Side-chain substitutions in a minibinder against a bacterial Hsp90 activator homologue

The target is the bacterial Activator of Hsp90 ATPase homologue 1/2-like C-terminal domain-containing protein.

Target sequence: MSKPEFVYVTYIRTTPDKLWHALTDKDFTKRYWMDCTLTSDWKVGSRMTMEREGEVKNECVILESDPPHKLSYSWQSIFDEDMHKEKPSKVTYLIEPRGSVVKLTVTHENFAAGSRTLESVSSGWPMVLASLKSILETGEPMVLDPYRDA

Starting sequence of the 72-residue minibinder: MSELERLYETSDYMYQKAKAALARTKQELADGGGDPKYLRREIHWREMVVGVYEVNMAQLRELIAAERAANQ

A model of the two together, with the target as the first chain:
């Protein structure tokens, strides 16, 4: 059985500083992260919250913050009772310039076998990251299906 | 095996998992299990996820081809 984790790699026509800004600016995150606002001062030890429509969905703690190279934070989903009972997982963004593009690696790890949170984020991360790439390359997020938003 | 080729293999593994999840949800609908309105919405979302992997892996194939040409 493979280790319970999520890994996604994408190459984006942008710069490390622009990518860092898009990952940490709450007006940017609202545009590509399914209307979620990510709020933090992005300093190690600080809280970060992911909030949509006035409800905090995920509680996070910044674990590493080395702009524009690496950002890591804990993740505890609190909007679902079963996910809330799980121990916090860990997200890492690794940002590596590759000439005219930036390689972004997203790793989400430290899940128990059968994690409900892992199942949930595995279907969400690809959509969020594709939309992030779209904003950075074209200025517009990926258009999401209205049925999904309902 | 190059870094890009290893990344492609990882992406393909995640892609195959996404396709398997889509296939299971389609089978559940066909078998009359659960709420068909919910299952059709879930199928649509999973189809979009599969499409995202296909686009991302196409970019990786282009990068691998460019890397191989540069190494000729």
């Amino acid at each position: 059985m493979s280790k319970p984790e999520f890994v996604y790699v994408t190459y984006i026509r942008t710069t490390p500083d622009k990518l860092w800004h898009a990952l940490t600016d709450k007006d940017f995150t609202k545009r590509y992260w399914m209307d979620c606002t990510l709020t933090s001062d992005w300093k190690v030890g600080s809280r970060m919250t992911m909030e949509r429509e006035g409800e905090v969905k995920n509680e996070c703690v910044i674990l590493e913050s080395d702009p524009p190279h690496k950002l890591s934070y804990s993740w505890q989903s609190i909007f679902d009772e079963d996910m809330h009972k799980e121990k916090p997982s860990k997200v890492t963004y690794l940002i590596e310039p590759r000439g005219s593009v930036v390689k972004l690696t997203v790793t989400h790890e430290n899940f128990a076998a059968g994690s409900r949170t892992l199942e949930s984020v595995s279907s969400g991360w690809p959509m969020v990251l594709a939309s992030l790439k779209s904003i950075l390359e074209t200025g517009e997020p990926m258009v999401l299906d209205p049925y999904r938003d309902a | 095996m190059s870094e890009l080729e290893r990344l492609y293999e990882t992406s393909d593994y995640m892609y195959q998992k996404a396709k398997a999840a889509l296939a299971r949800t389609k089978q559940e609908l066909a078998d009359g299990g659960g709420d068909p309105k919910y299952l059709r919405r879930e199928i649509h979302w999973r189809e979009m996820v599969v499409g995202v992997y296909e686009v991302n892996m196409a970019q990786l194939r282009e990068l691998i081809a460019a890397e191989r040409a540069a190494n000729q």

All structures and binding outcomes described here are computed rather than measured.

The first trial makes the substitution Val52→Ala in the binder's second helix, where valine rests against the target's Pro126 and Ala130. Relative to the starting design, which serves as the baseline, the predicted association is essentially unaltered. Alanine keeps Pro126 and touches target Met127 in place of Ala130, suggesting that a smaller nonpolar group suffices here. Valine is retained.

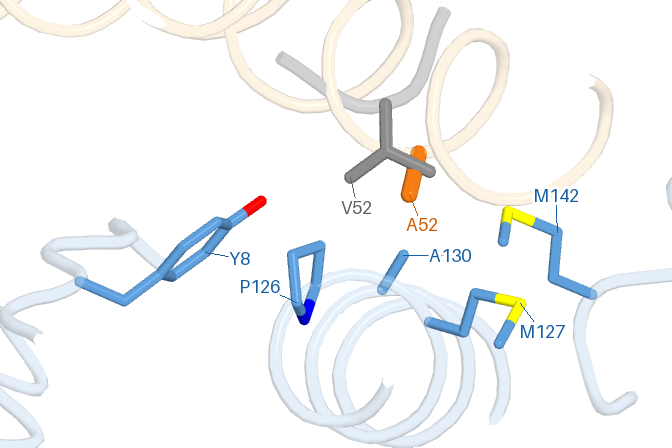
Val52→Ala, with the old side chain in gray, the new one in orange and target residues, including Pro126, Met127 and Ala130, in blue. The close-ups each come from a single predicted structure, whose polar contacts are dashed; some don't hold up in repeat predictions, and the text doesn't count them.

Trp45→Asp replaces a ring that lies against the target's Met34, Met127 and Arg148 and hydrogen-bonds to its backbone at Ser123. This form is predicted to perform worse than the baseline. Aspartate makes a salt bridge with Arg148 but gives up the other contacts, and an ion pair apparently cannot compensate for uncovering the methionines.

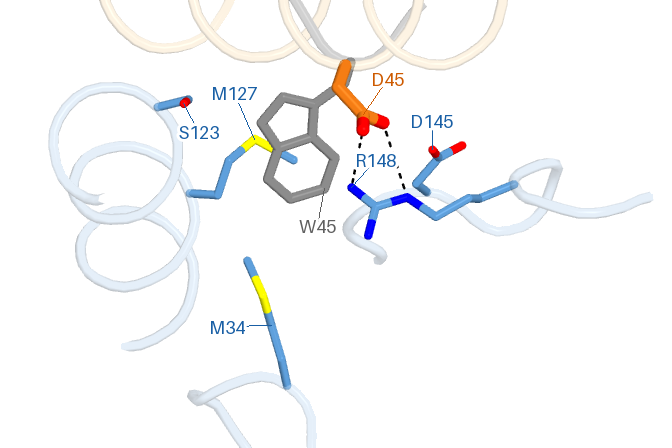
Trp45→Asp among target Met34, Ser123, Met127 and Arg148.

Trp45→Tyr + Val49→Tyr changes the same tryptophan and a valine one turn along the helix, which touches the target's Ser123, Pro126 and Met127. The pair is expected to make the binder hold less tightly. Tyr45 keeps Met127 and the Ser123 backbone bond but loses target Met34 and Arg148, while Tyr49 preserves the valine's contacts and bonds to the backbone of target Ser122. The smaller ring at position 45 may be responsible, although the trial does not separate the substitutions.

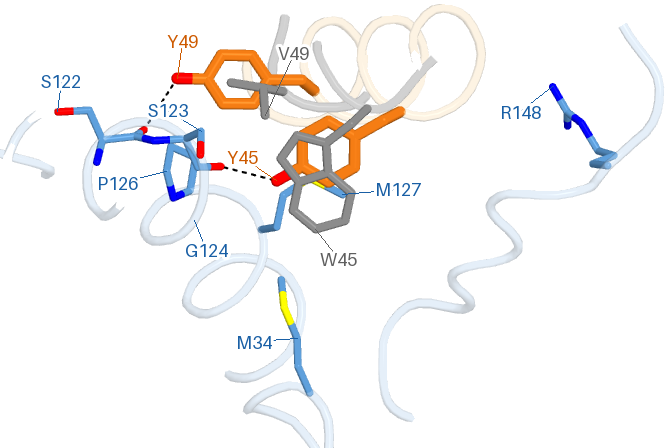
Trp45→Tyr + Val49→Tyr beside target Met34, Ser122, Ser123, Pro126 and Met127.

Met48→Pro alters a second-helix residue in contact with the target's Met127. The prediction is that it makes the design bind worse. Proline still meets Met127 and adds target Leu144, but the binder's Trp45 and Asn56 lose their hydrogen bonds to target Ser123 and Thr10. Lacking a backbone amide hydrogen, proline probably disturbs the helix that positions both residues.

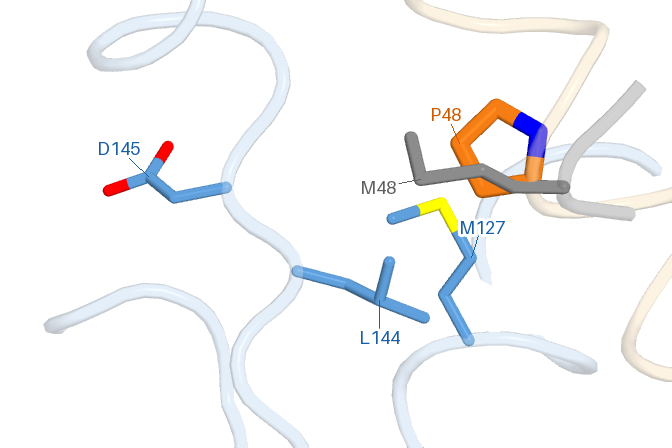
Met48→Pro with target Met127, Leu144 and Asp145.

Leu4→Tyr + Trp45→Gln changes a first-helix leucine lying on target Tyr11, together with the tryptophan that covers target Met34 and Met127. If both are introduced, the computed verdict is severe impairment. Tyr4 stays on Tyr11, whereas Gln45 only grazes Met127, and the binder's Asn56 and Leu60 lose their original contacts. Removal of the large ring is a plausible cause, though Tyr4 may contribute.

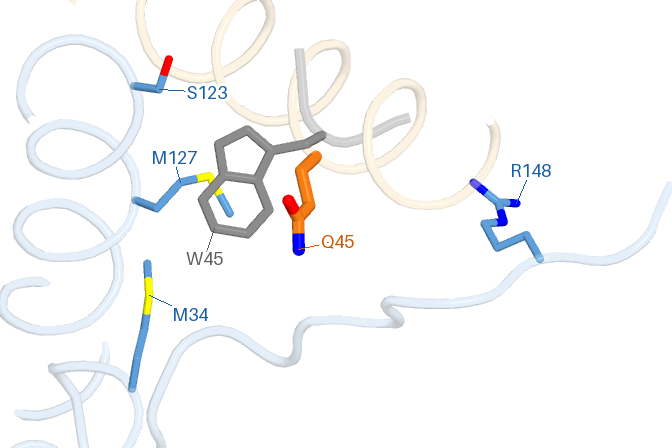
Trp45→Gln near target Met34, Ser123, Met127 and Arg148.

Val49→Met + Asn56→Val replaces the valine on target Ser123, Pro126 and Met127 and an asparagine that hydrogen-bonds to the target's Thr10 and Val9 backbone. Relative to the baseline, the modelled association is greatly weakened. The variant cannot be placed reliably on the target, so its contacts are unknown. A valine side chain cannot make the asparagine's hydrogen bonds, but either substitution could account for the loss.

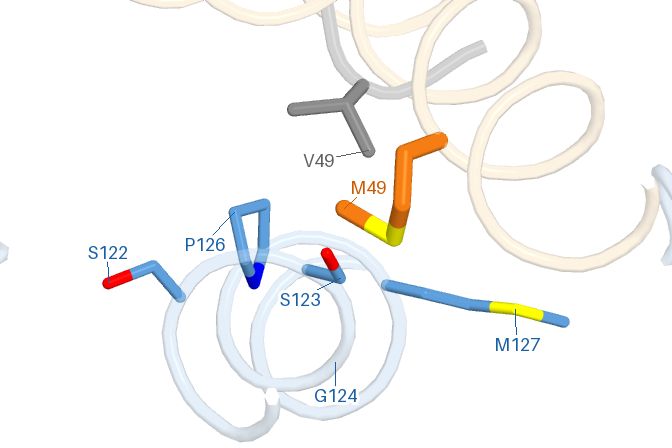
Val49→Met with target Ser123, Pro126 and Met127.

Tyr13→Leu + Asn56→Ser shortens that hydrogen-bonding asparagine and replaces a first-helix tyrosine that only brushes target Ser2. This form is predicted to perform far worse than the baseline. Leu13 has no lasting contact, Ser56 scarcely reaches target Tyr8, and the binder's Met14 and Leu60 leave target Phe6 and Tyr11. Serine may be too short to bond to the target's strand, although the change at position 56 is again not isolated.

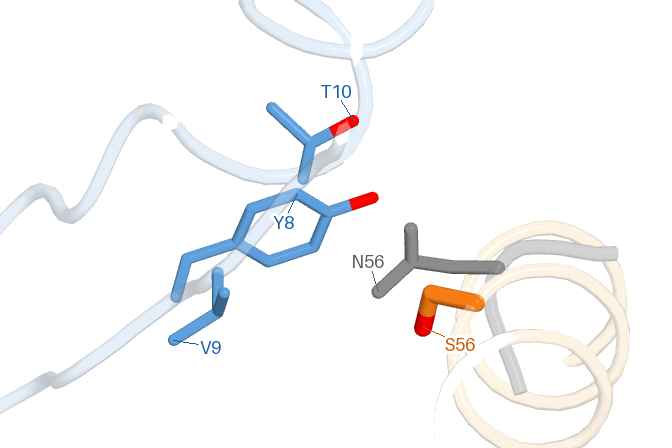
Asn56→Ser beside target Tyr8, Val9 and Thr10.

Leu63→Met acts near the end of the second helix, where leucine sits against the target's Tyr11. Put simply, the binder is expected to stick more tightly. Methionine touches the same tyrosine, so the contacts do not explain the gain, though a flexible, sulfur-bearing chain may fit the aromatic ring better. This variant becomes the baseline.

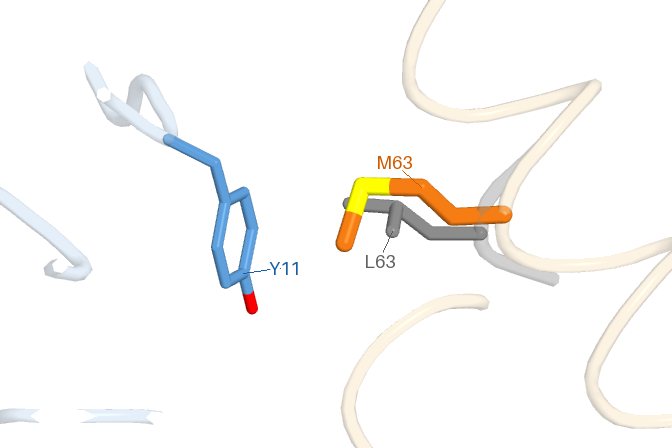
Leu63→Met next to target Tyr11.

Arg41→Lys exchanges one positive residue for another where arginine lies along the target's Tyr147. The design is computed to bind no differently. Lysine leaves Tyr147 for a salt bridge with target Asp149, perhaps trading one interaction for another of similar value in this acidic loop. Arginine stays in the baseline.

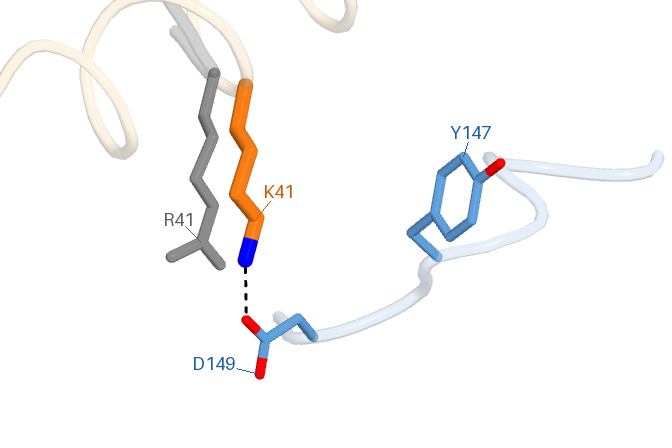
Arg41→Lys with target Tyr147 and Asp149.

Glu42→Lys + Val49→Tyr reverses the charge of a residue that just skims target Tyr147 and enlarges the valine, which in this baseline touches target Pro126 and Met127. With both introduced, the predicted verdict is improvement. Lys42 settles against Tyr147, while Tyr49 covers target Ser123, Pro126 and Met127 and hydrogen-bonds to the backbone of Ser122. The binder's Tyr38 also reaches Tyr147, its Arg41 gains a salt bridge with target Asp145, and its Trp45 gains a further bond to Ser123, although some contacts near the target's N-terminus are lost.

The longer reach of tyrosine and a positive charge near an acidic loop could both help, and neither can be credited alone. The earlier loss with Tyr49 may therefore reflect the accompanying removal of Trp45. Both substitutions join Met63 in the baseline.

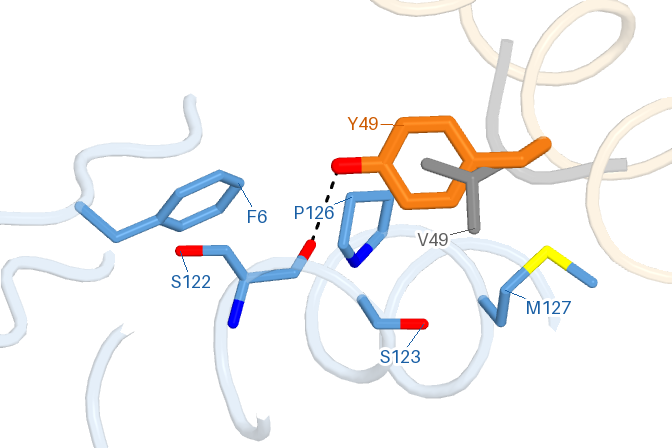
Val49→Tyr among target Ser122, Ser123, Pro126 and Met127.

Glu62→Arg reverses the charge of a second-helix residue with no persistent target contact. Relative to the baseline, the predicted association is about the same. Arginine finds no partner either, which probably explains why its charge matters little, and it is not carried forward.

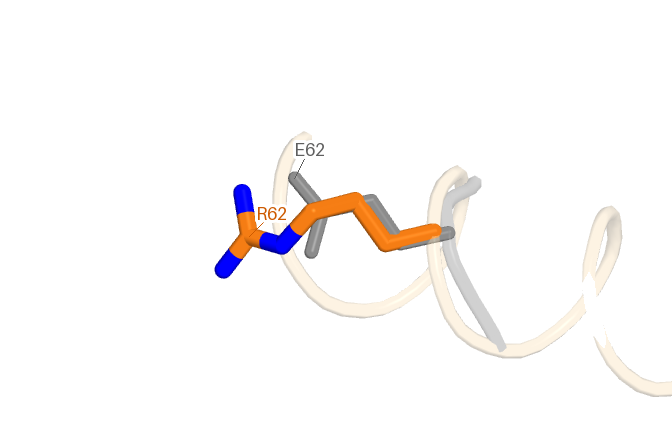
Glu62→Arg, with no target residue near enough to be drawn.

Met48→Ile puts a branched side chain where methionine meets the target's Met127. In the model, this form performs worse than the baseline. Isoleucine keeps that contact, but the binder's Tyr38 leaves target Tyr147, and its Arg41 loses the links to target Asp145 and the Pro146 backbone. Branching close to the backbone may shift the helix enough to loosen its hold on this loop.

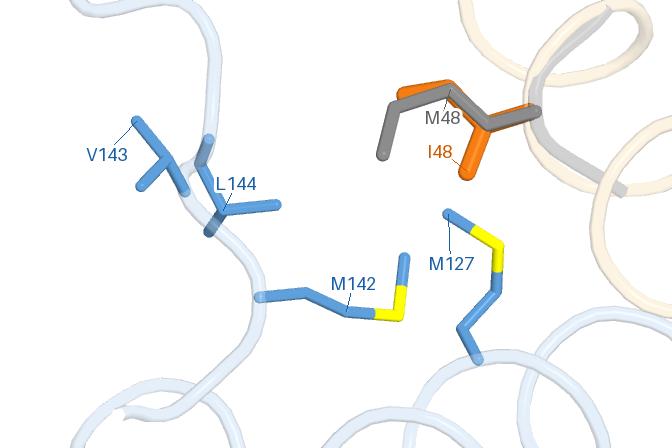
Met48→Ile with target Met127, Met142, Val143 and Leu144.

Met48→Val + Tyr49→Met changes the same methionine and the adjacent tyrosine, which bonds to target Ser122 and covers Ser123, Pro126 and Met127. Together they are expected to make the binder hold far less tightly. Val48 touches target Met127 and Leu144, and Met49 keeps the packing without the hydrogen bond. The binder's Tyr38, Arg41 and Lys42 all lose contacts with the target loop. The resemblance to the isoleucine variant suggests another penalty for branching, possibly compounded by removal of the tyrosine.

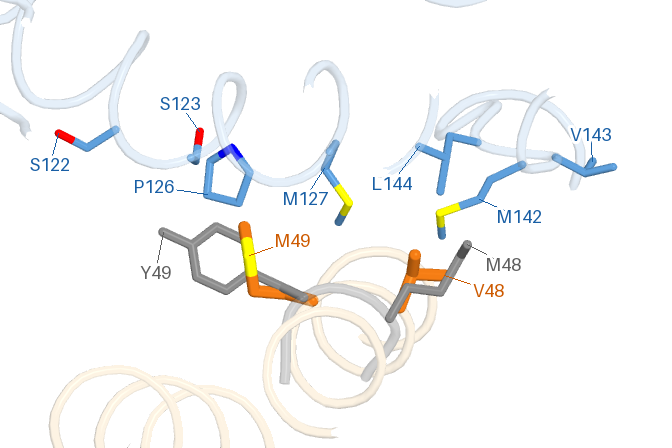
Met48→Val + Tyr49→Met near target Ser122, Ser123, Pro126, Met127 and Leu144.

Leu4→His + Trp45→Val replaces the leucine on target Tyr11 and the tryptophan, which now contacts target Met34, Ser123, Met127, Asp145, Pro146 and Tyr147. The design is predicted to bind much worse. No dependable arrangement of the complex emerges, so new contacts cannot be assigned. Valine is presumably too small to span the tryptophan's site, although the more polar histidine may also be costly.

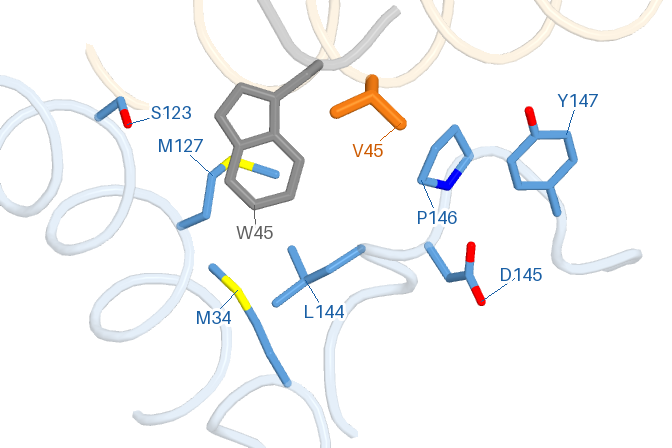
Trp45→Val with target Met34, Ser123, Met127, Pro146 and Tyr147.

Glu3→Trp replaces a first-helix glutamate that forms salt bridges with the target's Arg98 and Lys103. If it is introduced, the computed result is a large impairment. The variant's position on the target is uncertain, but the loss belongs to this substitution alone. A bulky, neutral ring probably suits these basic residues much less well than a carboxylate does.

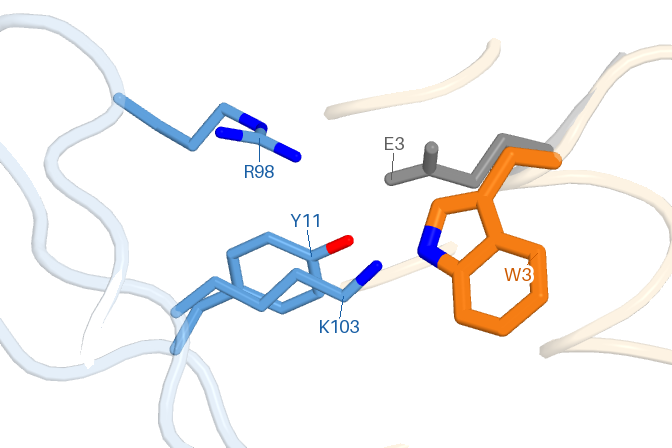
Glu3→Trp, laid onto the earlier design's pose, with target Tyr11, Arg98 and Lys103.

Glu3→Asp + Tyr49→Phe shortens that salt-bridging glutamate and removes the hydroxyl that bonds to the backbone of target Ser122. Relative to the baseline, the modelled association is weakened. Asp3 makes no stable contact, and Phe49 retains the ring's packing without its hydrogen bond. The binder's Trp45 also loses its bond to the target's Ser123 backbone, and its Val52 leaves target Pro126. Both the reach of the acid and the hydroxyl may matter, in proportions this trial cannot resolve.

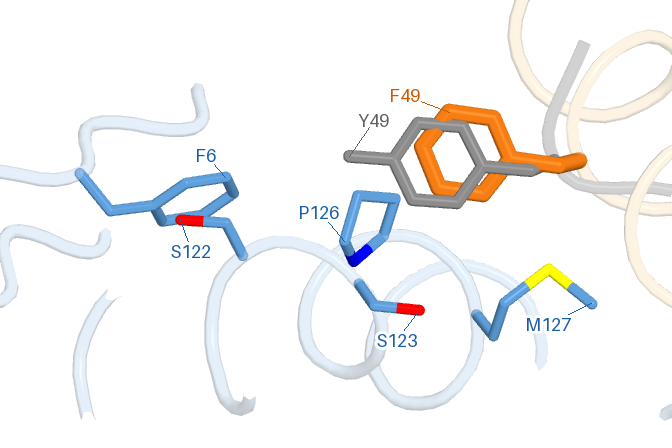
Tyr49→Phe beside target Ser122, Ser123, Pro126 and Met127.

Tyr38→Arg + Trp45→Arg replaces the tyrosine on target Tyr147 and the tryptophan that spans the target's methionines and the loop around Pro146. This form is predicted to perform far worse than the baseline. Arg38 has no consistent partner, Arg45 touches only Pro146, and the binder's Arg41 loses its hold on the loop. Charged side chains probably replace the aromatic packing poorly and may repel the nearby Arg41. Neither is kept.

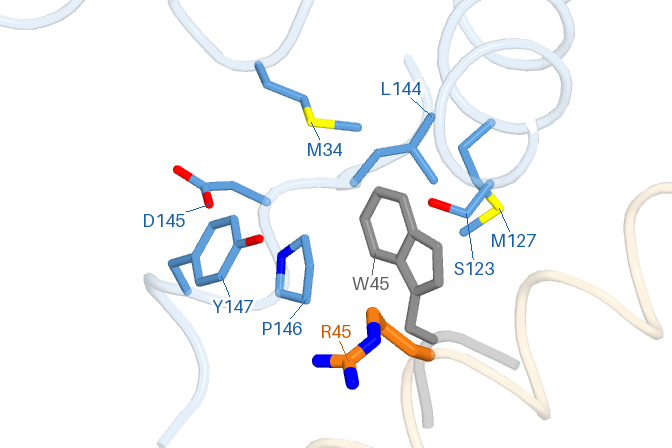
Trp45→Arg among target Met34, Met127, Asp145, Pro146 and Tyr147.

The best design overall carries Glu42→Lys + Val49→Tyr + Leu63→Met. It is predicted to bind far better than the starting design, and its interface is modelled with confidence.

Final sequence: MSELERLYETSDYMYQKAKAALARTKQELADGGGDPKYLRRKIHWREMYVGVYEVNMAQLREMIAAERAANQ

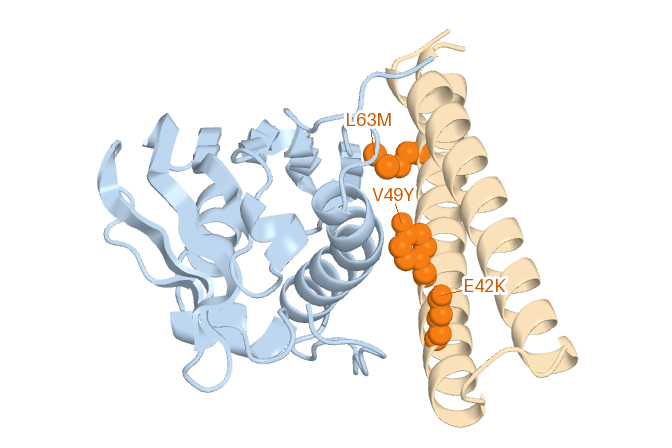
The whole final complex, with the target in pale blue, the binder in pale orange and the side chains that differ from the start as orange spheres.

The predictions favor a binder whose second helix is anchored by Trp45, a large ring that covers the target's Met34 and Met127 while bonding to its Ser123. Every variant lacking it is predicted to bind worse. Beside it, they favor an unbranched Met48 and, as a pair, Tyr49 reaching the backbone of target Ser122 and Lys42 lying on target Tyr147. The binder's aromatic Tyr38 and positively charged Arg41 complete the hold on that loop.

Along the target's strands, the favored design places an acid of glutamate's length at position 3, opposite target Arg98 and Lys103, and gathers the nonpolar Leu4, Leu7, Leu60 and Met63 around target Tyr11. It also keeps a hydrogen-bonding Asn56, though the support for this comes only from paired substitutions. The binder's Met14, Tyr53 and Gln59 make contacts but are untested, while alanine at 52, lysine at 41 and arginine at 62 appear neutral. The predictions argue against proline or branching near the backbone at 48, a bulky neutral residue at 3, and any smaller or charged replacement for the tryptophan at 45.